# Fitting a nanobody to a WGR domain-containing protein

How does a binder cover an oily patch that is edged with charges of both signs? Burying nonpolar surface is favorable, but a charged group stripped of water needs a partner in return. That is the problem posed by this site on a WGR domain-containing protein from Asticcacaulis, where helices, strands and a proline-rich loop meet. The structures and binding effects described here are computed estimates that only experiments could confirm.

Target sequence: MLTSPPLFTGEVDASLAKQTEGARMWYRVMLKGENFVMKLSGKQTVHGFYTTRYVEATSEDDAEMKAVELIREDNYLRERVRNPKSDPPMIYLEEIEVLSSHSGEAGSGYSFYSDDD

Starting nanobody: QVQLVESGGGLVQAGGSLRLSCAASGRTSSIKSYGWFRQAPGKEREFVAAIYGRGGKTYYADSVKGRFTISRDNAKNTVYLQMNSLKPEDTAVYYCAANRYGAFWIGSEDEYAYWGQGTQVTVSS

In silico complex, binder last:
Amino acid sequence: MLTSPPLFTGEVDASLAKQTEGARMWYRVMLKGENFVMKLSGKQTVHGFYTTRYVEATSEDDAEMKAVELIREDNYLRERVRNPKSDPPMIYLEEIEVLSSHSGEAGSGYSFYSDDD
Amino acid sequence: QVQLVESGGGLVQAGGSLRLSCAASGRTSSIKSYGWFRQAPGKEREFVAAIYGRGGKTYYADSVKGRFTISRDNAKNTVYLQMNSLKPEDTAVYYCAANRYGAFWIGSEDEYAYWGQGTQVTVSS
Repeated sequence: MLTSPPLFTGEVDASLAKQTEGARMWYRVMLKGENFVMKLSGKQTVHGFYTTRYVEATSEDDAEMKAVELIREDNYLRERVRNPKSDPPMIYLEEIEVLSSHSGEAGSGYSFYSDDD
Repeated sequence: QVQLVESGGGLVQAGGSLRLSCAASGRTSSIKSYGWFRQAPGKEREFVAAIYGRGGKTYYADSVKGRFTISRDNAKNTVYLQMNSLKPEDTAVYYCAANRYGAFWIGSEDEYAYWGQGTQVTVSS
């Protein structure tokens, strides 16, 4: 070992970073939908919603993307959204939490609300 | 408020490659996705590729899958479109687009709030 400055080798930090990078974890992801023009209960109005999904992912960004994809592919929404092209509906990350144990379910359903505009 | 500036367009022979760049400035930390769109003469503007999140989930139009790659450099606030195996039908003005929030419809141009001026790509046969 010709160059051995032992006190500042990155061995410990590199090991820890390697162990935490890309690990698959479960995440609880709560999304908020805003500005969804939908016909519900026979009346077409602007709605918001909250929804929670549980996804297995390698990072918070990965988890958010997977949860949003579940919402985008949900036929219930796809069949009912009526927004004009100039006023698109939006999805926001509301809360995200890595879980210490597997929850088992992917989540389903929406808590819709309608505000007077 | 976000400004987008494309560069890297030009003339190239069929089978060749180009890399487009899109530099973003302004409130770029709020951008959830970037997209590339293109418009050929006499046609409607069409979706090419999108990248979502800082970790970079990507989406492609069927016509470019396997040939084009979208990527982002978060430190430079720049998005790239690597275009390989170019064909004459890829000739178009290419536009960079971005939104401030998560979009319900990735690939729909109506979901993008910010647009660049475009860069011309011409593929000769």

Numbering runs sequentially along each chain, without an antibody scheme. At the start, the binder's CDR1 and CDR2 face a target helix, where binder K32 and K57 pair with target E64 and E69. In CDR3, binder F104 nestles among target F36, I71, R72, L77, V81, P89 and I91. Every edit is to the binder, and each variant is compared with its parent, the best design so far.

## The helix face and its neighbors

What does Y52L/G55N do in CDR2? Predicted binding is greatly reduced. In the parent, binder Y52 rests against target M65 and G55 makes no steady contact. The variant cannot be placed reliably, so the cost could lie in losing the ring, the flexible glycine or both.

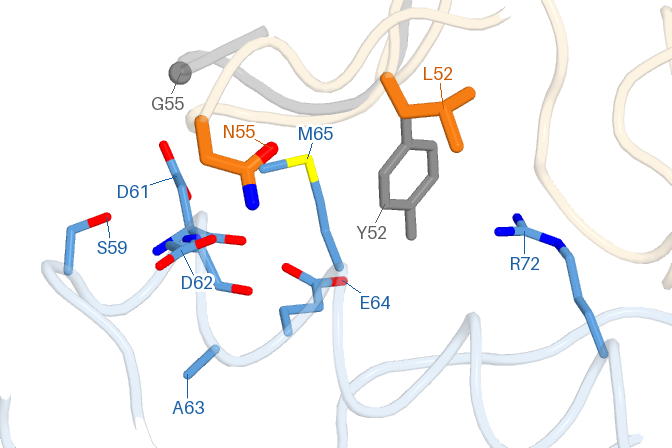
Y52L/G55N laid onto the parent's pose near target D61, E64, M65 and R72, with old side chains gray, new ones orange and target residues blue. In every panel, a dashed line is a polar contact in that particular model; only those that persist from model to model count as bonds in the text.

How about G55K/D110E, spanning CDR2 and CDR3? Predicted binding is essentially unchanged. Binder D110 only grazes target K85 and P88, whereas the longer E110 lies against S86 and P88. The new lysine, however, comes near the like charge of target K66, so gain and penalty may cancel.

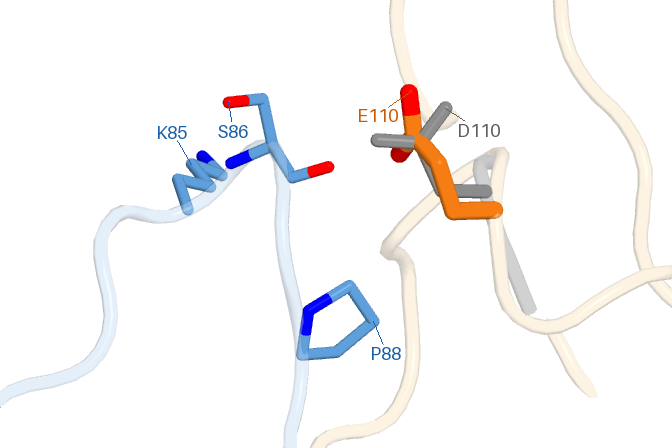
D110E by target K85, S86 and P88, with the old binder laid onto the new pose.

What if two glycines gain side chains, as in G53V/G102Q? The variant is far less likely to bind, by the model. Binder G53 has no steady partner, while G102 hydrogen-bonds to target I91, backbone to backbone. No dependable pose emerges, and either edit might disturb the shape of its loop.

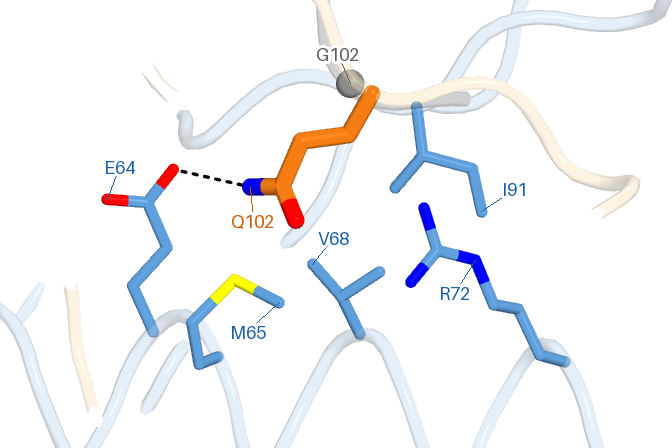
G102Q beside target E64, M65, V68, R72 and I91.

What comes of enlarging one ring and removing another with Y52W/Y101G? Predicted binding stays about the same. Binder W52 keeps target M65 and adds V68, while G101 gives up most of the tyrosine's contact with target M90 and Y92. One edit may offset the other, and the starting design remains the parent.

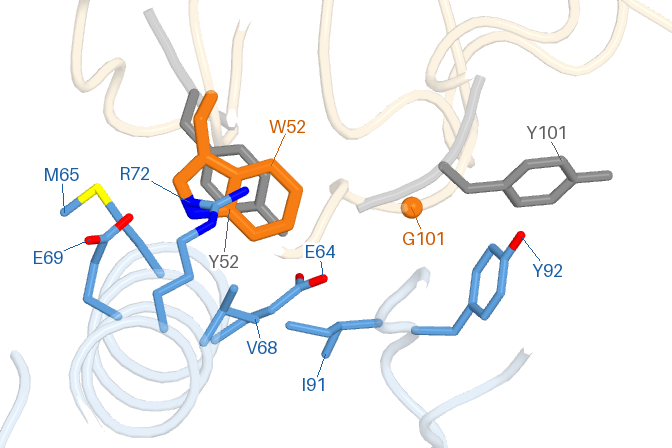
Y52W/Y101G with target M65, V68, R72, I91 and Y92.

## CDR3 and the proline-rich loop

Does the lone edit W105Y matter? It does: predicted binding is improved, and this variant becomes the parent. The tryptophan touches target N83 and P89. Tyrosine keeps both, reaches K85 and P88, and hydrogen-bonds to the N83 backbone. Elsewhere, binder Y59 gains a hydrogen bond to target R72. A smaller ring with a polar tip plausibly suits this loop's prolines and exposed backbone.

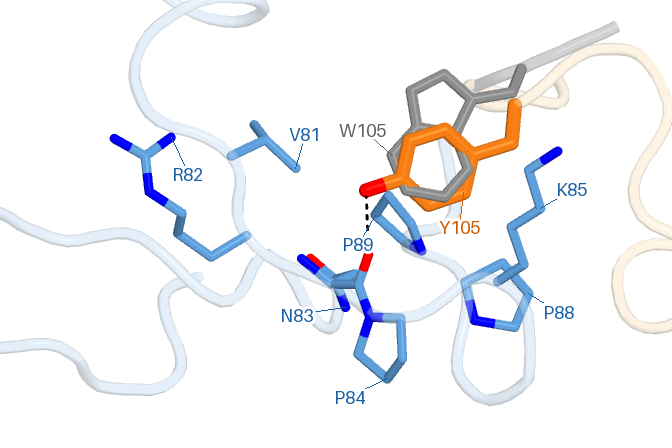
W105Y against target N83, K85, P88 and P89.

What happens when Y52K/S108D adds a charge of each sign? Predicted binding is sharply reduced, and no convincing complex forms. In the parent, binder Y52 touches target M65 and S108 hydrogen-bonds to the backbone of target K85. The lysine may be repelled by nearby target R72, or the aspartate may spoil the serine's bond.

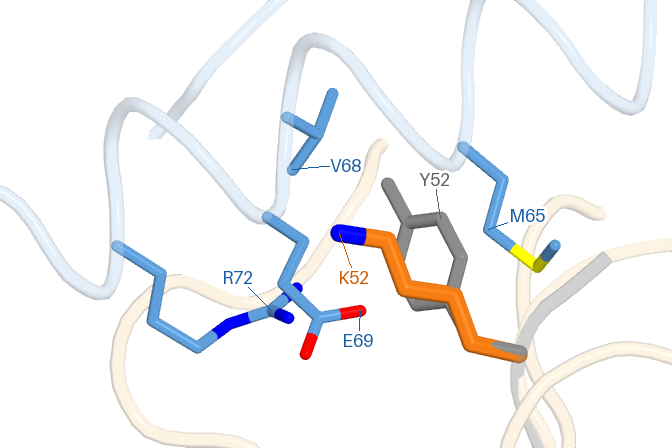
Y52K laid onto the parent's pose near target M65, V68, E69 and R72.

Suppose one position gains a tyrosine and another loses it, in G55Y/Y105Q? By the model, this variant is much less likely to bind. Binder G55 has no regular contact to lose, but Y105 lies along the target's loop, and glutamine lacks its flat ring. With no trustworthy pose, the two effects cannot be separated.

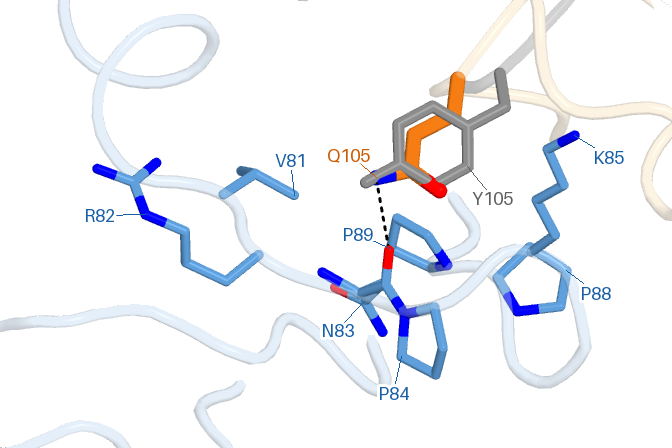
Y105Q beside target N83, K85, P88 and P89.

What follows from the aliphatic replacements Y101M/Y105V? Predicted binding is heavily reduced, and the model finds no firm placement. These binder tyrosines cover target M90 and Y92 and the proline-rich loop, respectively. Position 101 tolerates glycine in an earlier variant, so suspicion leans toward the short, branched valine, though it is not tested alone.

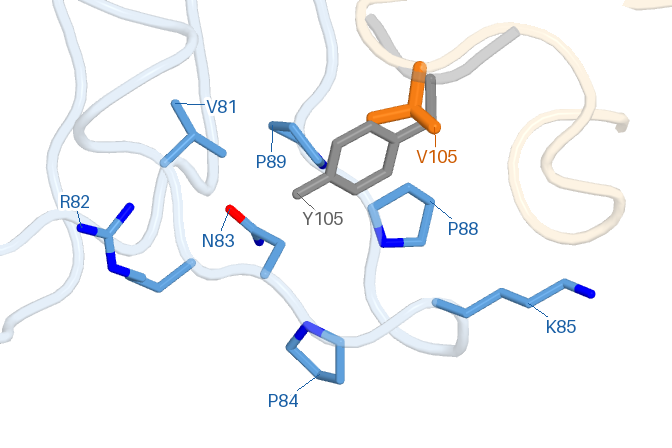
Y105V near target V81, N83, P88 and P89.

Where does G102L/Y105W leave the design? It is less likely to bind, by the model. Binder L102 keeps the backbone bond to target I91 and adds contact with M65 and V68. But W105 loses the bond to target N83, and the bonds from binder Y59 and S108 also disappear. Since tryptophan at 105 has already compared poorly with tyrosine, the leucine need not be at fault.

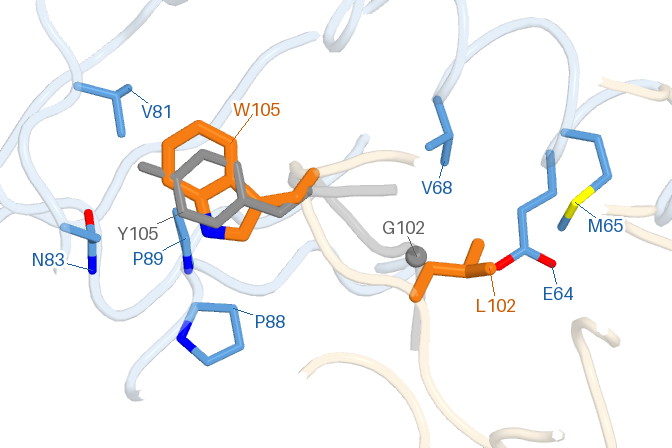
G102L/Y105W among target M65, V68, N83, P88 and P89.

## The charged rim and the hydrophobic pocket

What is the effect of K32D/Y59N? A large reduction in predicted binding follows, with no settled pose. In the parent, binder K32 forms a salt bridge with target E64, and Y59 bonds to target R72. Aspartate would set acid against acid, and asparagine may be too short to reach the arginine. Either could be responsible.

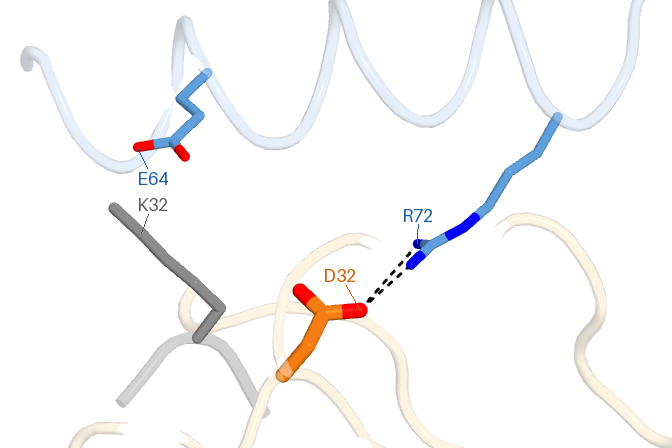
K32D with target E64 and R72.

How does F104R/D110S fare? The model makes it far less likely to bind and cannot dock it reliably. Binder D110 lies at the edge, by target S86 and P88, whereas F104 fills the largely nonpolar pocket. Burying a positive charge there, beside target R72, is the likelier cause.

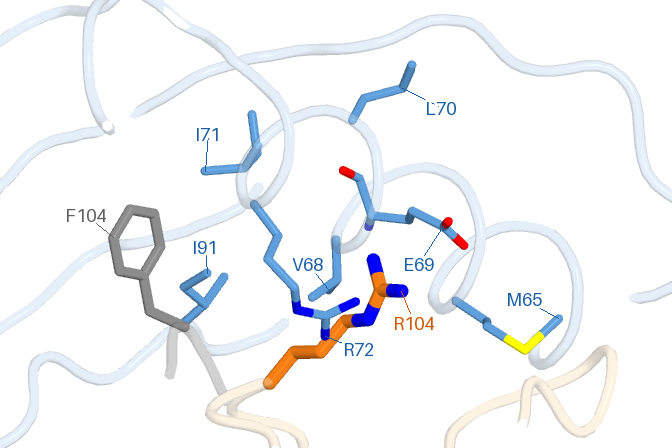
F104R laid onto the parent's pose near target V68, I71, R72 and I91.

And the same serine with a different partner, Y52D/D110S? Predicted binding is improved, and both edits pass into the new parent. Where binder Y52 leans on target M65, D52 forms a salt bridge with R72. Binder S110 keeps the contacts with target S86 and P88 and adds a hydrogen bond to the K85 backbone. Either edit may contribute, and the result points further toward F104R as the trouble in the previous variant.

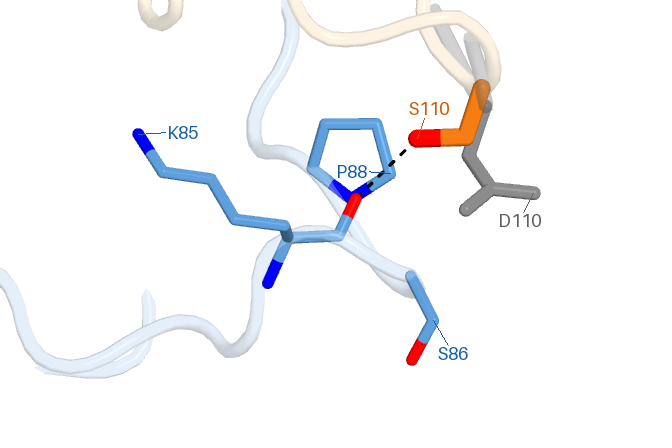
D110S beside target K85, S86 and P88.

## CDR3 between strand, loop and helix

What does Y101W/Y105Q bring to this parent? Predicted binding is reduced. Binder W101 covers target M90 and Y92 just as the tyrosine does. Q105, though, only brushes the target's loop and loses the bond to N83, while binder S108 loses its bond to K85. The missing ring at 105 is the more plausible explanation.

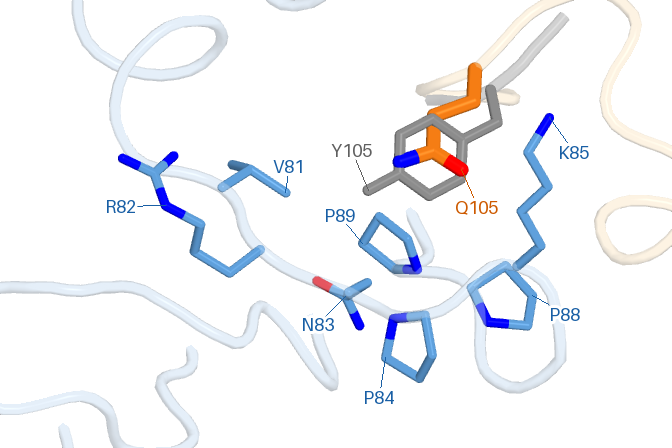
Y105Q facing target V81, N83, P88 and P89.

What if S110A simply removes a hydroxyl? Predicted binding is effectively unchanged, and the parent keeps its serine. Alanine loses the hydrogen bond to target K85 but still touches S86 and P88. That bond therefore seems dispensable, which suggests that the earlier gain owes more to D52 or to removing the acid at 110.

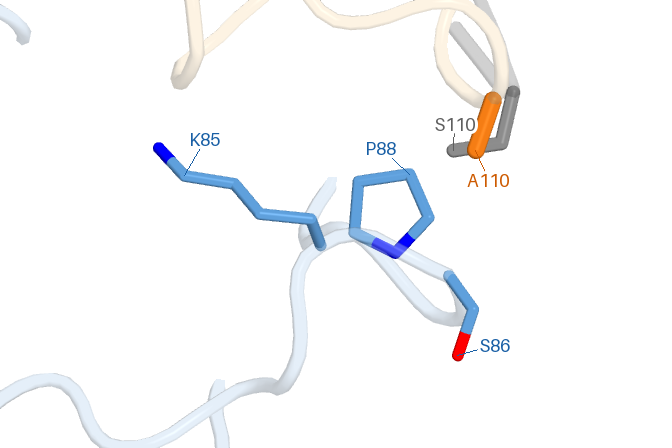
S110A next to target K85, S86 and P88.

What results from G102W/E111D? This variant is more likely to bind, by the model, and becomes the parent. Binder W102 retains the backbone bond to target I91, spreads over E64, M65, V68 and I91, and hydrogen-bonds to E64. D111 touches target P88 as the glutamate does. Binder F104 adds target I71 and R78, although Y105 loses its bond to N83. The tryptophan, with its broad ring and hydrogen-bond donor, probably drives the gain, but it is not tested alone.

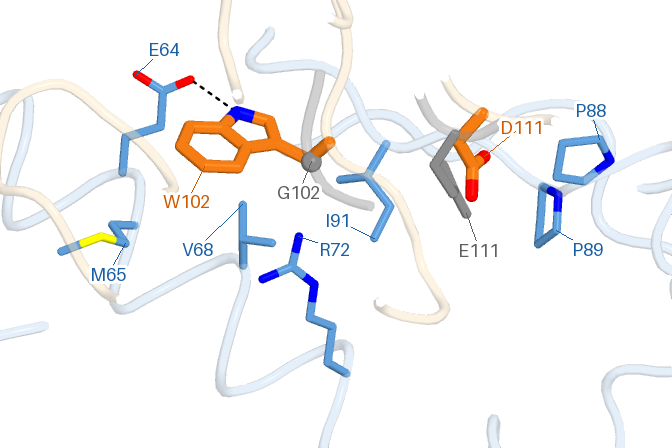
G102W/E111D with target E64, M65, V68, P88 and I91.

## The whole interface

The best design overall carries Y52D/G102W/W105Y/D110S/E111D. Its modelled interface is confident, and its predicted binding is greatly improved over the start.

Final sequence: QVQLVESGGGLVQAGGSLRLSCAASGRTSSIKSYGWFRQAPGKEREFVAAIDGRGGKTYYADSVKGRFTISRDNAKNTVYLQMNSLKPEDTAVYYCAANRYWAFYIGSESDYAYWGQGTQVTVSS

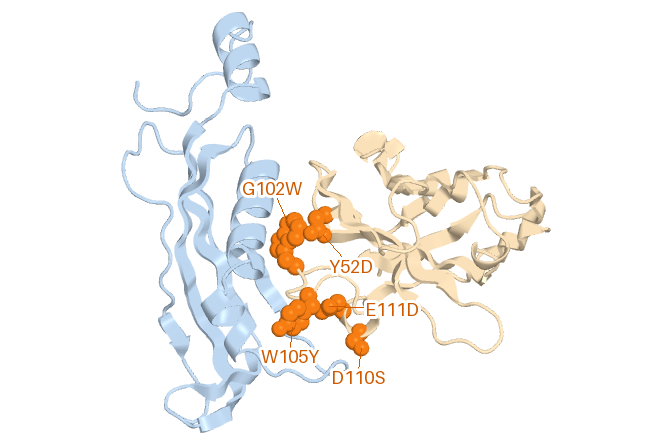
The final complex, with the target pale blue, the binder pale orange and side chains that differ from the start as orange spheres.

So what does this target want? The predictions favor an aromatic CDR3 core, with binder F104 in the pocket around target F36, L77 and I91, and W102 across the helix while its backbone pairs with I91. At binder position 105 they favor tyrosine over tryptophan, although in the final model it touches only target V81, so its earlier hydrogen bond may not be the whole reason.

Around that core, they favor complementary charges: binder K32, R54 and K57 opposite target E64, D61 and E69, and binder D52, helped by Y59, opposite R72. Position 110 accepts serine or alanine, and 101 appears somewhat forgiving. The changes to avoid, inferred from paired edits, are a positive charge at 104 or 52, an acid at 32 and loss of the ring at 105.